Engineer: The target, an iron-sulfur cluster biosynthesis protein or one domain of it, reads: MLTLTDNATAIVSTLVSRQTEAPDAGLRIHSTATPDADGGARLAVLVTADPEPQDQVVEVSGTRLFLDEEAATALDDKVLDAGVDEEGAVSFAVMPQAQVA

The starting nanobody, numbered sequentially rather than by an antibody scheme, reads: DVQLVESGGGSVQAGGSLRLSCAASGKGFLLQIMGWFRQAPGKEREGVAAGNLIFDGTYYADSVKGRFTVSLDNAENTVYLQMNSLKPEDTALYYCAAEVLVIDLGPGRGSYNYWGQGTQVTVSS

Backbone model:
């Protein structure tokens, strides 16, 4: 299951609140129809209150993520981190969770 | 995919004004930055002005500060560039560009990931 750092939780919450006041809204993470041929998986994000029925729901401190099947697979057992640069541009980083013996 | 449509270019005498607009269309993406670049013949493309659609910051090249104003309509995913006190050196092809927020699982991240076709601005002396 995907987990979020405190920074990522705060940033996702801010992204959602800046886009809508809908109380059920969250950040949907999904595959694109045309990934680059060079093998880098790229997941698109959008804010929505209408996730697909098959989406995995991740909820942390009232912040919601909706993951389509491909995103749920790619982000399984990962940690999502996020940061904001000097110009306010958000970036995400994905890291492995610590190994469990 | 995101498509960017620029409008508002044209010819004007020095000291005149023009207003460019750029509308982003497409679904399934969250736009975070929209901006303007320009390229004059024989020169490299340079950044002109940009706005942050999420946090509302604006940014300008030194050569246009005080003369150009960028503004945003977040609800319409549209960026505007008001160009005042135009000079012949402002003559260039002006491009709209946008950066969408993504999660990359592979190598490399670019700056602006979508570009318009450009609109010509010509300032005569």
């Amino acid at each position: 299951m995907l987990t979020l750092t405190d920074n990522a939780t705060a940033i996702v919450s801010t992204l959602v609140s800046r886009q809508t006041e809908a109380p059920d809204a969250g950040l949907r993470i999904h595959s694109t129809a045309t990934p680059d041929a060079d093998g880098g998986a790229r997941l698109a994000v959008l804010v929505t209150a209408d996730p697909e029925p098959q989406d995995q729901v991740v909820e942390v401190s009232g912040t919601r993520l909706f993951l389509d099947e491909e995103a749920a697979t790619a982000l399984d057992d990962k940690v999502l981190d996020a940061g904001v640069d000097e110009e306010g541009a958000v970036s995400f980083a994905v890291m492995p969770q610590a190994q469990v013996a | 995919d995101v498509q960017l449509v620029e409008s508002g270019g044209g010819s004007v005498q020095a000291g005149g004004s023009l207003r460019l607009s750029c509308a982003a269309s497409g679904k399934g993406f969250l736009l975070q930055i929209m901006g303007w670049f320009r390229q004059a013949p024989g020169k490299e493309r340079e950044g002109v002005a940009a706005g942050n659609l999420i946090f509302d910051g604006t940014y300008y090249a030194d050569s246009v500060k005080g003369r150009f104003t960028v503004s945003l309509d977040n609800a319409e995913n549209t960026v505007y560039l008001q160009m005042n006190s135009l000079k012949p050196e402002d003559t260039a092809l002006y491009y709209c560009a946008a950066e969408v927020l993504v999660i990359d699982l592979g190598p490399g991240r670019g700056s602006y990931n979508y570009w318009g076709q450009g609109t010509q601005v010509t300032v005569s002396s």

Where does it sit?

Analyst: Across the target's strands carrying Val45, Val90 and Phe92, the helix carrying Leu15 and Arg18, and loops around Arg42 and Glu87. All three of the nanobody's CDR loops take part. Every structure and outcome here is computed, not measured.

Engineer: What happens with tryptophan in place of Phe29 in CDR1, and arginine in place of both Leu101 and Leu105 in CDR3?

Analyst: The modelled interface deteriorates sharply, leaving no reliable placement for the nanobody. Phe29 had rested on the target's Ala44, Leu101 on Leu15, Val45, Val90 and Phe92, and Leu105 on Ala41, Leu43 and Val94. Charges probably suit these nonpolar surfaces poorly, though no single mutation can be blamed.

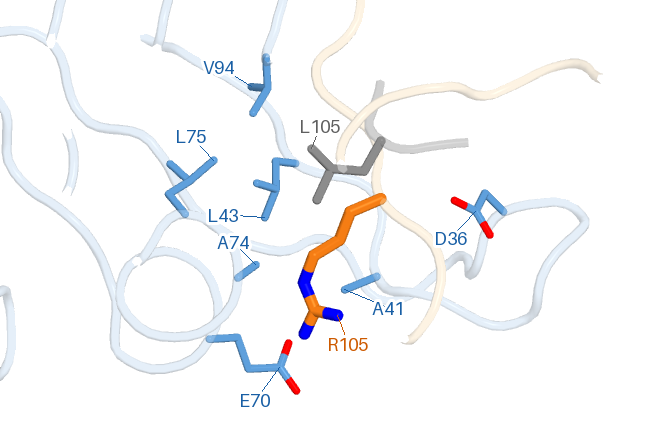
Arginine (orange) in place of Leu105 (gray), with the target's Ala41, Leu43 and Val94 among the residues in blue. The close-ups each come from a single predicted structure, whose polar contacts are dashed; only those that persist from model to model count as bonds in the text.

Engineer: And asparagine in place of Asp104, with arginine in place of Ser111, both in CDR3?

Analyst: This variant comes out ahead in the prediction and becomes the current lead. Position 104 gives up its salt bridge to the target's Arg42, while Arg111 pairs with Asp85 and Glu87, where serine had no stable contact. The new pairing plausibly outweighs the lost one.

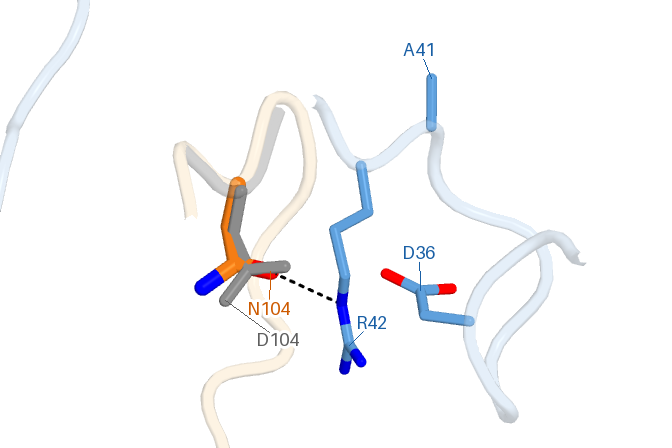
Asparagine in place of Asp104, near the target's Asp36, Ala41 and Arg42.

Engineer: How about valine in place of Leu30, in CDR1?

Analyst: It falls behind in the prediction. The backbone hydrogen bond to the target's Val45 survives, but the shorter side chain touches Leu46 instead of Gln19. CDR2 also loses packing against Arg18 and Val90, so leucine's reach may help seat the neighbouring loop.

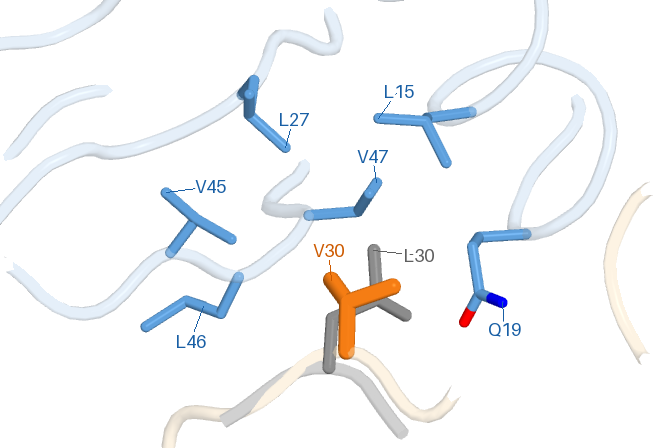
Valine in place of Leu30, near the target's Gln19, Val45 and Leu46.

Engineer: Suppose we put serine in place of Tyr59 in CDR2, proline in place of Val102 and valine in place of Leu105.

Analyst: The modelled interface deteriorates badly. Serine loses tyrosine's packing and hydrogen bond with the target's Glu87. Position 102 shifts from Arg42 to Ser91 and Phe92, and the nanobody's residues 103 and 105 lose their backbone bonds to Leu43 and Ala41. That suggests CDR3 has slipped out of register.

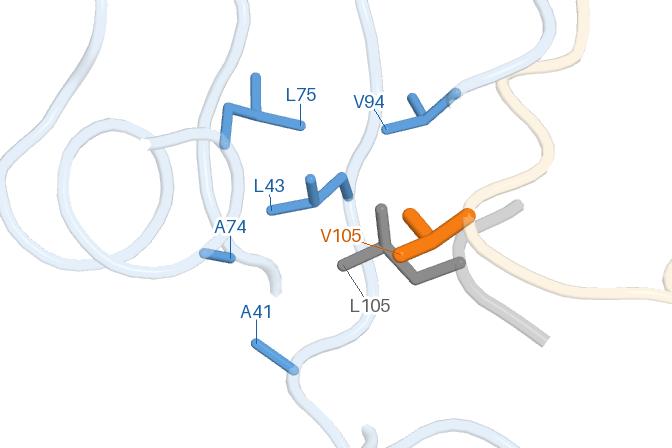
Valine in place of Leu105, near the target's Ala41, Leu43 and Val94.

Engineer: What does serine in place of Ile103 do?

Analyst: It comes out far behind in the prediction, with no dependable docked structure. In the current lead, this CDR3 isoleucine nestles among the target's Ile29, Val45, Leu80 and Phe92. A small polar side chain presumably leaves that hydrophobic pocket unfilled.

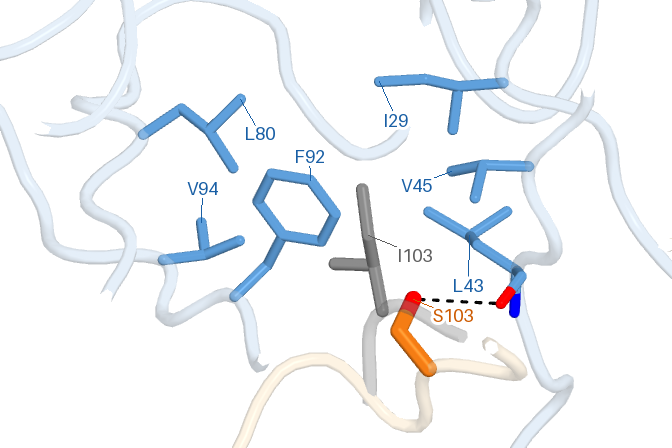
Serine in place of Ile103, among the target's Ile29, Val45, Leu80 and Phe92.

Engineer: And proline in place of Leu101?

Analyst: The modelled interface improves, making this the current lead. Proline keeps the target's Val45, Val90 and Phe92 and gives up Leu15, which the nanobody's Leu30 now covers. Ile103 gains Leu43 and Pro107 gains Asp38, although Arg111 loses Glu87. The ring may steady CDR3 while keeping the surface nonpolar.

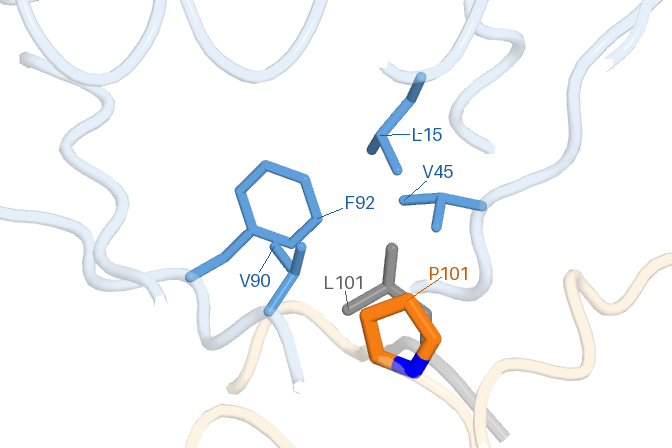
Proline in place of Leu101, near the target's Leu15, Val45, Val90 and Phe92.

Engineer: What about threonine in place of Ile54 in CDR2, with leucine in place of Asn104?

Analyst: The pair lands far behind in the prediction. Threonine keeps the backbone hydrogen bond to the target's Arg18 but no longer packs against it. Leucine cannot make the hydrogen bond to Arg42 that Asn104 forms in the current lead. Either loss could matter, and new contacts from the nanobody's Arg109 do not compensate.

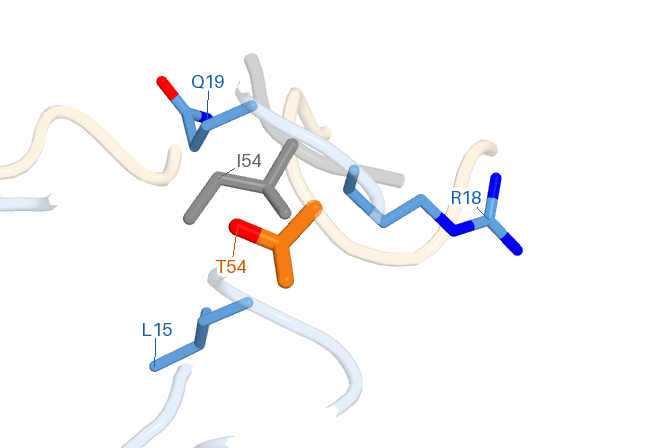
Threonine in place of Ile54, near the target's Leu15, Arg18 and Gln19.

Engineer: How does phenylalanine in place of Glu99, at the start of CDR3, fare?

Analyst: The modelled interface deteriorates greatly. Glutamate only grazes the target's Ala89, and phenylalanine makes no lasting contact, so direct interactions explain little. Packing is lost in all three CDRs, hinting that Glu99 supports their shape.

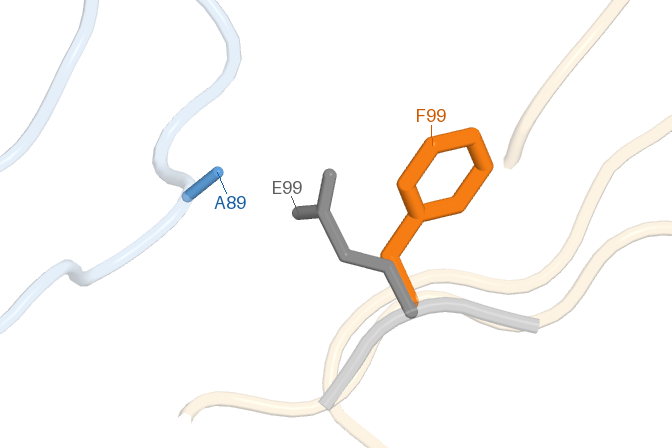
Phenylalanine in place of Glu99, near the target's Ala89.

Engineer: Take tyrosine in place of Phe29, asparagine in place of Gln32 in CDR1, and valine in place of Ile103.

Analyst: The prediction is about level, so the current lead stays. Tyrosine keeps the target's Ala44 but loses Thr32. Asparagine retains glutamine's hydrogen bond to the Val90 backbone and adds one to Gly88. Valine loses Val45 and Leu80 yet still meets Ile29, Leu43 and Phe92, apparently filling enough of the pocket.

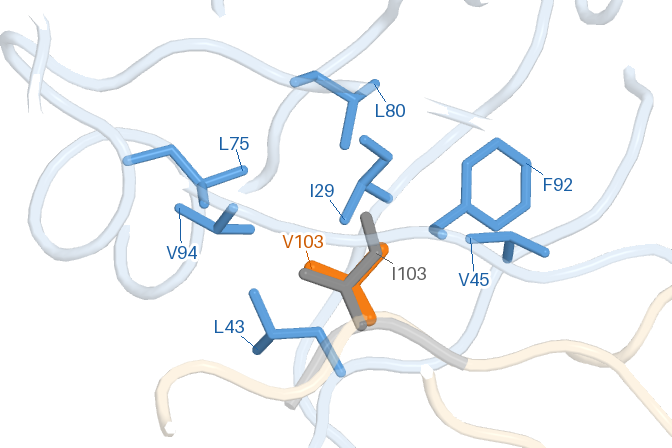
Valine in place of Ile103, among the target's Ile29, Leu43 and Phe92.

Engineer: What of aspartate in place of both Gly28 and Leu30 in CDR1, plus phenylalanine in place of Ile54?

Analyst: Together they come out far behind in the prediction. The backbone bonds at all three positions persist, and phenylalanine trades packing on the target's Arg18 for Gln19 and Val90. Asp30 abandons leucine's packing on Leu15, Gln19 and Val45. A charge beside that largely nonpolar patch is a likely cost, though it is not isolated here.

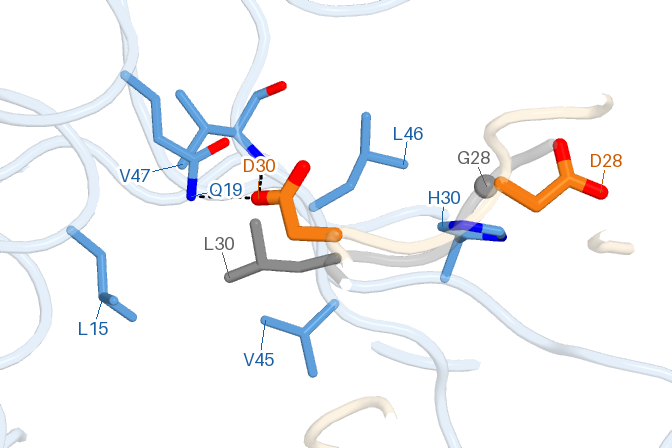
Aspartates in place of Leu30 and Gly28, near the target's Leu15, His30 and Val45.

Engineer: And threonine in place of Glu99?

Analyst: The modelled interface deteriorates. The faint touch on the target's Ala89 goes, while the nanobody's Pro107 loses Asp38 and its Arg111 loses a hydrogen bond to Ser91. Again the effect looks indirect.

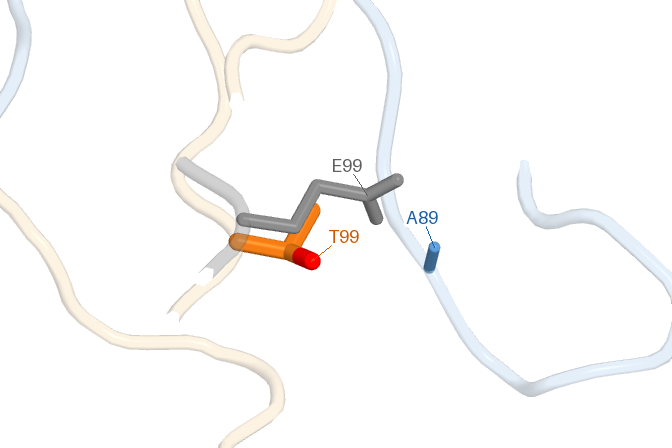
Threonine in place of Glu99, near the target's Ala89.

Engineer: What if that threonine comes with tyrosine in place of Phe29 and asparagine in place of Gln32?

Analyst: The modelled interface holds roughly steady, and nothing is carried forward. Tyrosine keeps the target's Ala44, asparagine bonds to the Gly88 and Val90 backbones, and CDR2 loses its hydrogen bonds to Glu87. The contacts don't explain why threonine is tolerated in this company.

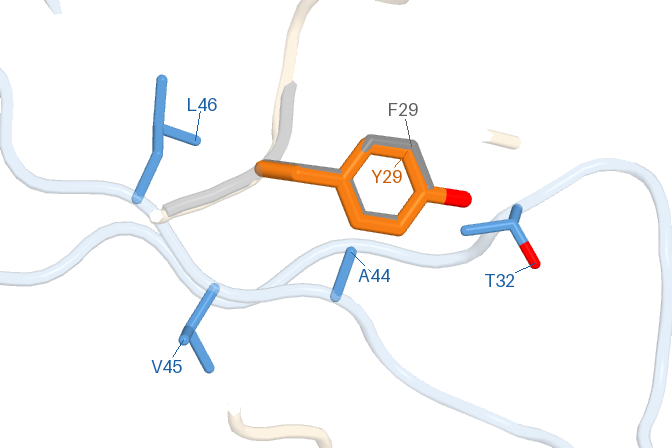
Tyrosine in place of Phe29, near the target's Thr32 and Ala44.

Engineer: Consider tyrosine in place of Phe29, valine in place of Ile103, and proline in place of Arg109 in CDR3.

Analyst: That comes out ahead in the prediction, and all three enter the current lead. Tyrosine preserves packing on the target's Thr32 and Ala44, and valine keeps every pocket contact except Val45. Neither residue at 109 contacts the target steadily. Proline may stiffen the loop, but the contacts show no clear gain and no variant tests it alone.

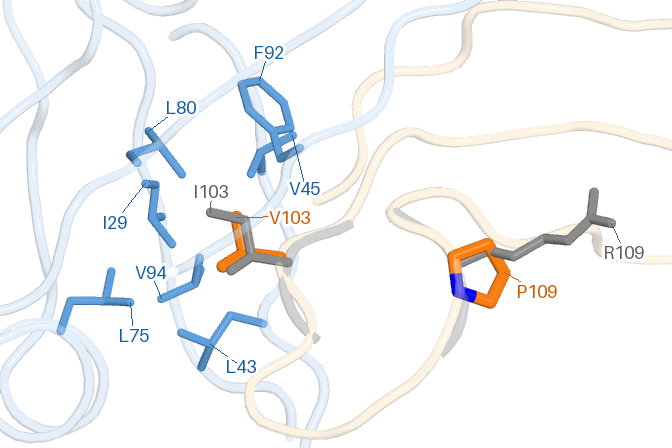
Valine in place of Ile103 and proline in place of Arg109, with the target's Ile29, Leu43, Leu80 and Phe92.

Engineer: On this background, what does threonine in place of Glu99 do?

Analyst: It again trails in the prediction. Besides the light contact with the target's Ala89, the nanobody's Phe55 loses its packing on Arg18. Glutamate seems useful in a way its own contacts don't reveal.

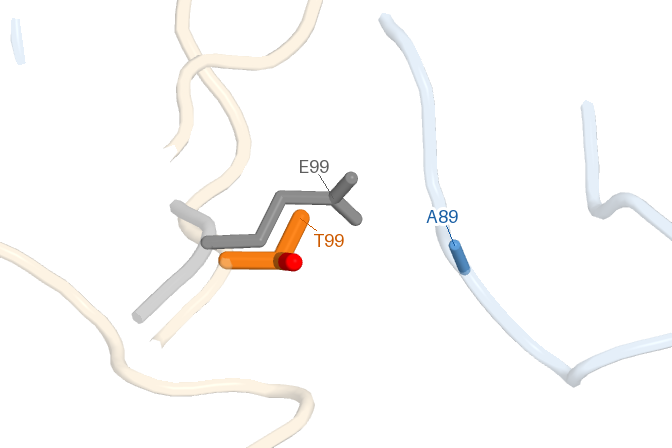
Threonine in place of Glu99, beside the target's Ala89.

Engineer: How about aspartate in place of Tyr29, leucine in place of Ile54 and lysine in place of Arg111?

Analyst: The modelled interface is essentially unchanged, so the current lead stands. Positions 29 and 54 now only brush the target, and lysine loses Ser91 but keeps the Asp85 salt bridge. A new bridge from the nanobody's Asp1 to the target's Arg42 may offset the losses.

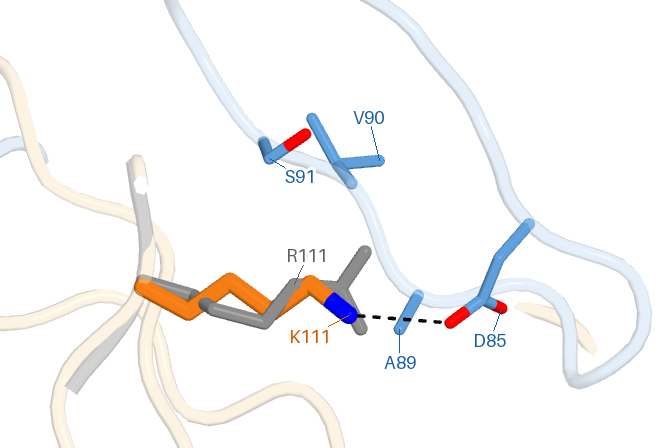
Lysine in place of Arg111, near the target's Asp85 and Ser91.

Engineer: And glycine in place of Asp56 in CDR2, with threonine in place of Glu99?

Analyst: This variant comes out behind in the prediction. Glycine removes the salt bridge to the target's Arg18, and the nanobody's Phe55 loses that residue too. Threonine alone already trails, so the bridge's worth remains uncertain.

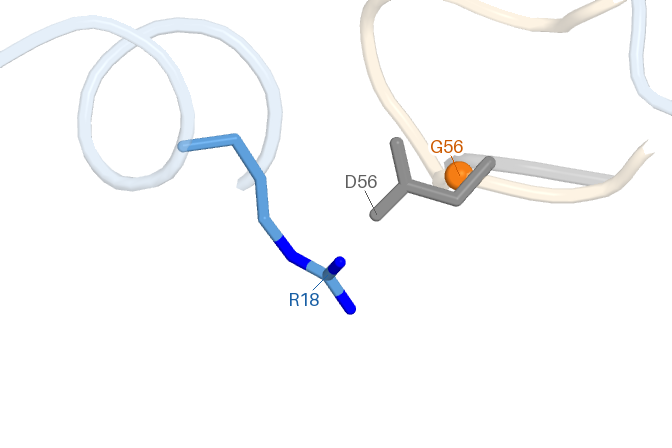
Glycine in place of Asp56, near the target's Arg18.

Engineer: What about histidine in place of Tyr59, leucine in place of Pro101, and tryptophan in place of Tyr112 in CDR3?

Analyst: The modelled interface deteriorates. Histidine packs on the target's Glu87 without tyrosine's hydrogen bond, and tryptophan loses the contact with Arg42. Leucine reclaims Leu15 while the nanobody's Leu30 loses it, reversing the earlier exchange. That fits a preference for proline, though the other mutations may contribute.

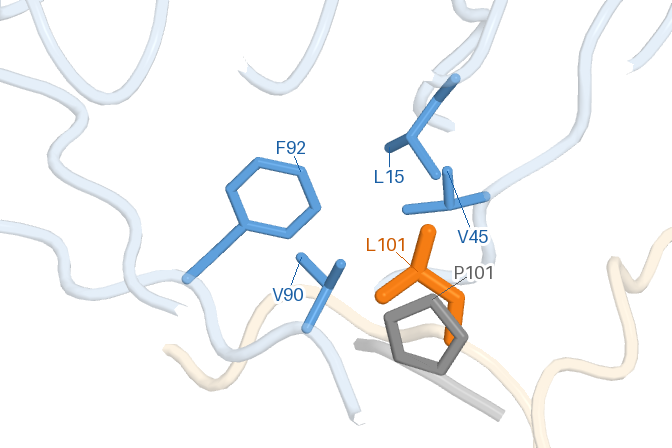
Leucine in place of Pro101, near the target's Leu15, Val45, Val90 and Phe92.

Engineer: Suppose CDR1 takes isoleucine in place of Leu31 and asparagine in place of Gln32.

Analyst: The prediction puts it far behind. Position 31 has no steady target contact either way. Asparagine now bonds only to the target's Gly88, losing Ala89 and Val90, and the nanobody's Gly110 loses its backbone bond to Phe92. Asparagine kept Val90 in the level variants, so isoleucine may be reshaping the loop.

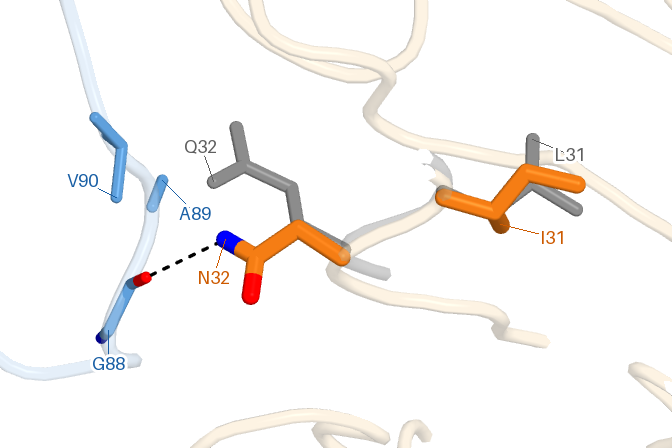
Asparagine in place of Gln32 and isoleucine in place of Leu31, near the target's Gly88, Ala89 and Val90.

Engineer: And tyrosine in place of Gly28, with isoleucine in place of Gln32?

Analyst: The modelled interface deteriorates severely. Tyrosine adds packing on the target's His30, but isoleucine cannot hydrogen-bond to the Val90 backbone, and CDR2 loses its bonds to Glu87. Lost polar anchoring or lost glycine flexibility could be responsible.

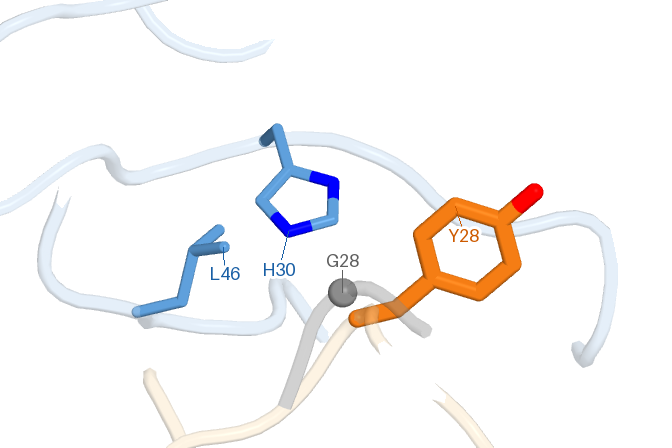
Tyrosine in place of Gly28, near the target's His30 and Leu46.

Engineer: Which design is best overall?

Analyst: The one carrying Tyr29, Pro101, Val103, Asn104, Pro109 and Arg111. It comes out far ahead of the start in the prediction, with a confidently modelled interface. Its sequence is: DVQLVESGGGSVQAGGSLRLSCAASGKGYLLQIMGWFRQAPGKEREGVAAGNLIFDGTYYADSVKGRFTVSLDNAENTVYLQMNSLKPEDTALYYCAAEVPVVNLGPGPGRYNYWGQGTQVTVSS

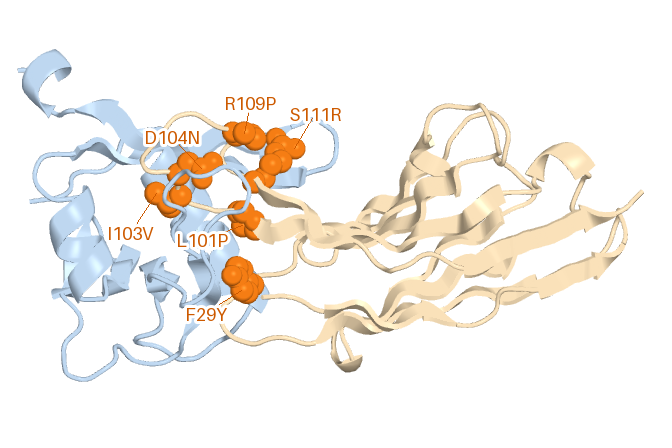
The final complex, with the target pale blue, the nanobody pale orange and side chains that differ from the start as orange spheres.

Engineer: So what does this target want from a binder?

Analyst: The predictions favor a nonpolar core: isoleucine or valine at nanobody position 103 in the target's Ile29, Leu43 and Phe92 pocket, proline at 101 over Val45 and Val90, and leucine at 30 reaching the helix. Backbone bonds from the nanobody's 30, 103 and 105 appear to hold the register.

Around that core, they favor a positive side chain at 111 facing the target's Asp85, an amide at 32 reaching the Val90 backbone, and, less certainly, tyrosine at 59 against Glu87. They disfavor a small polar residue at 103, shortening Leu30, and replacing Glu99 despite its minimal contact. Charges on the nonpolar patches and replacements for Gly28 also look risky, though those appear only alongside other mutations.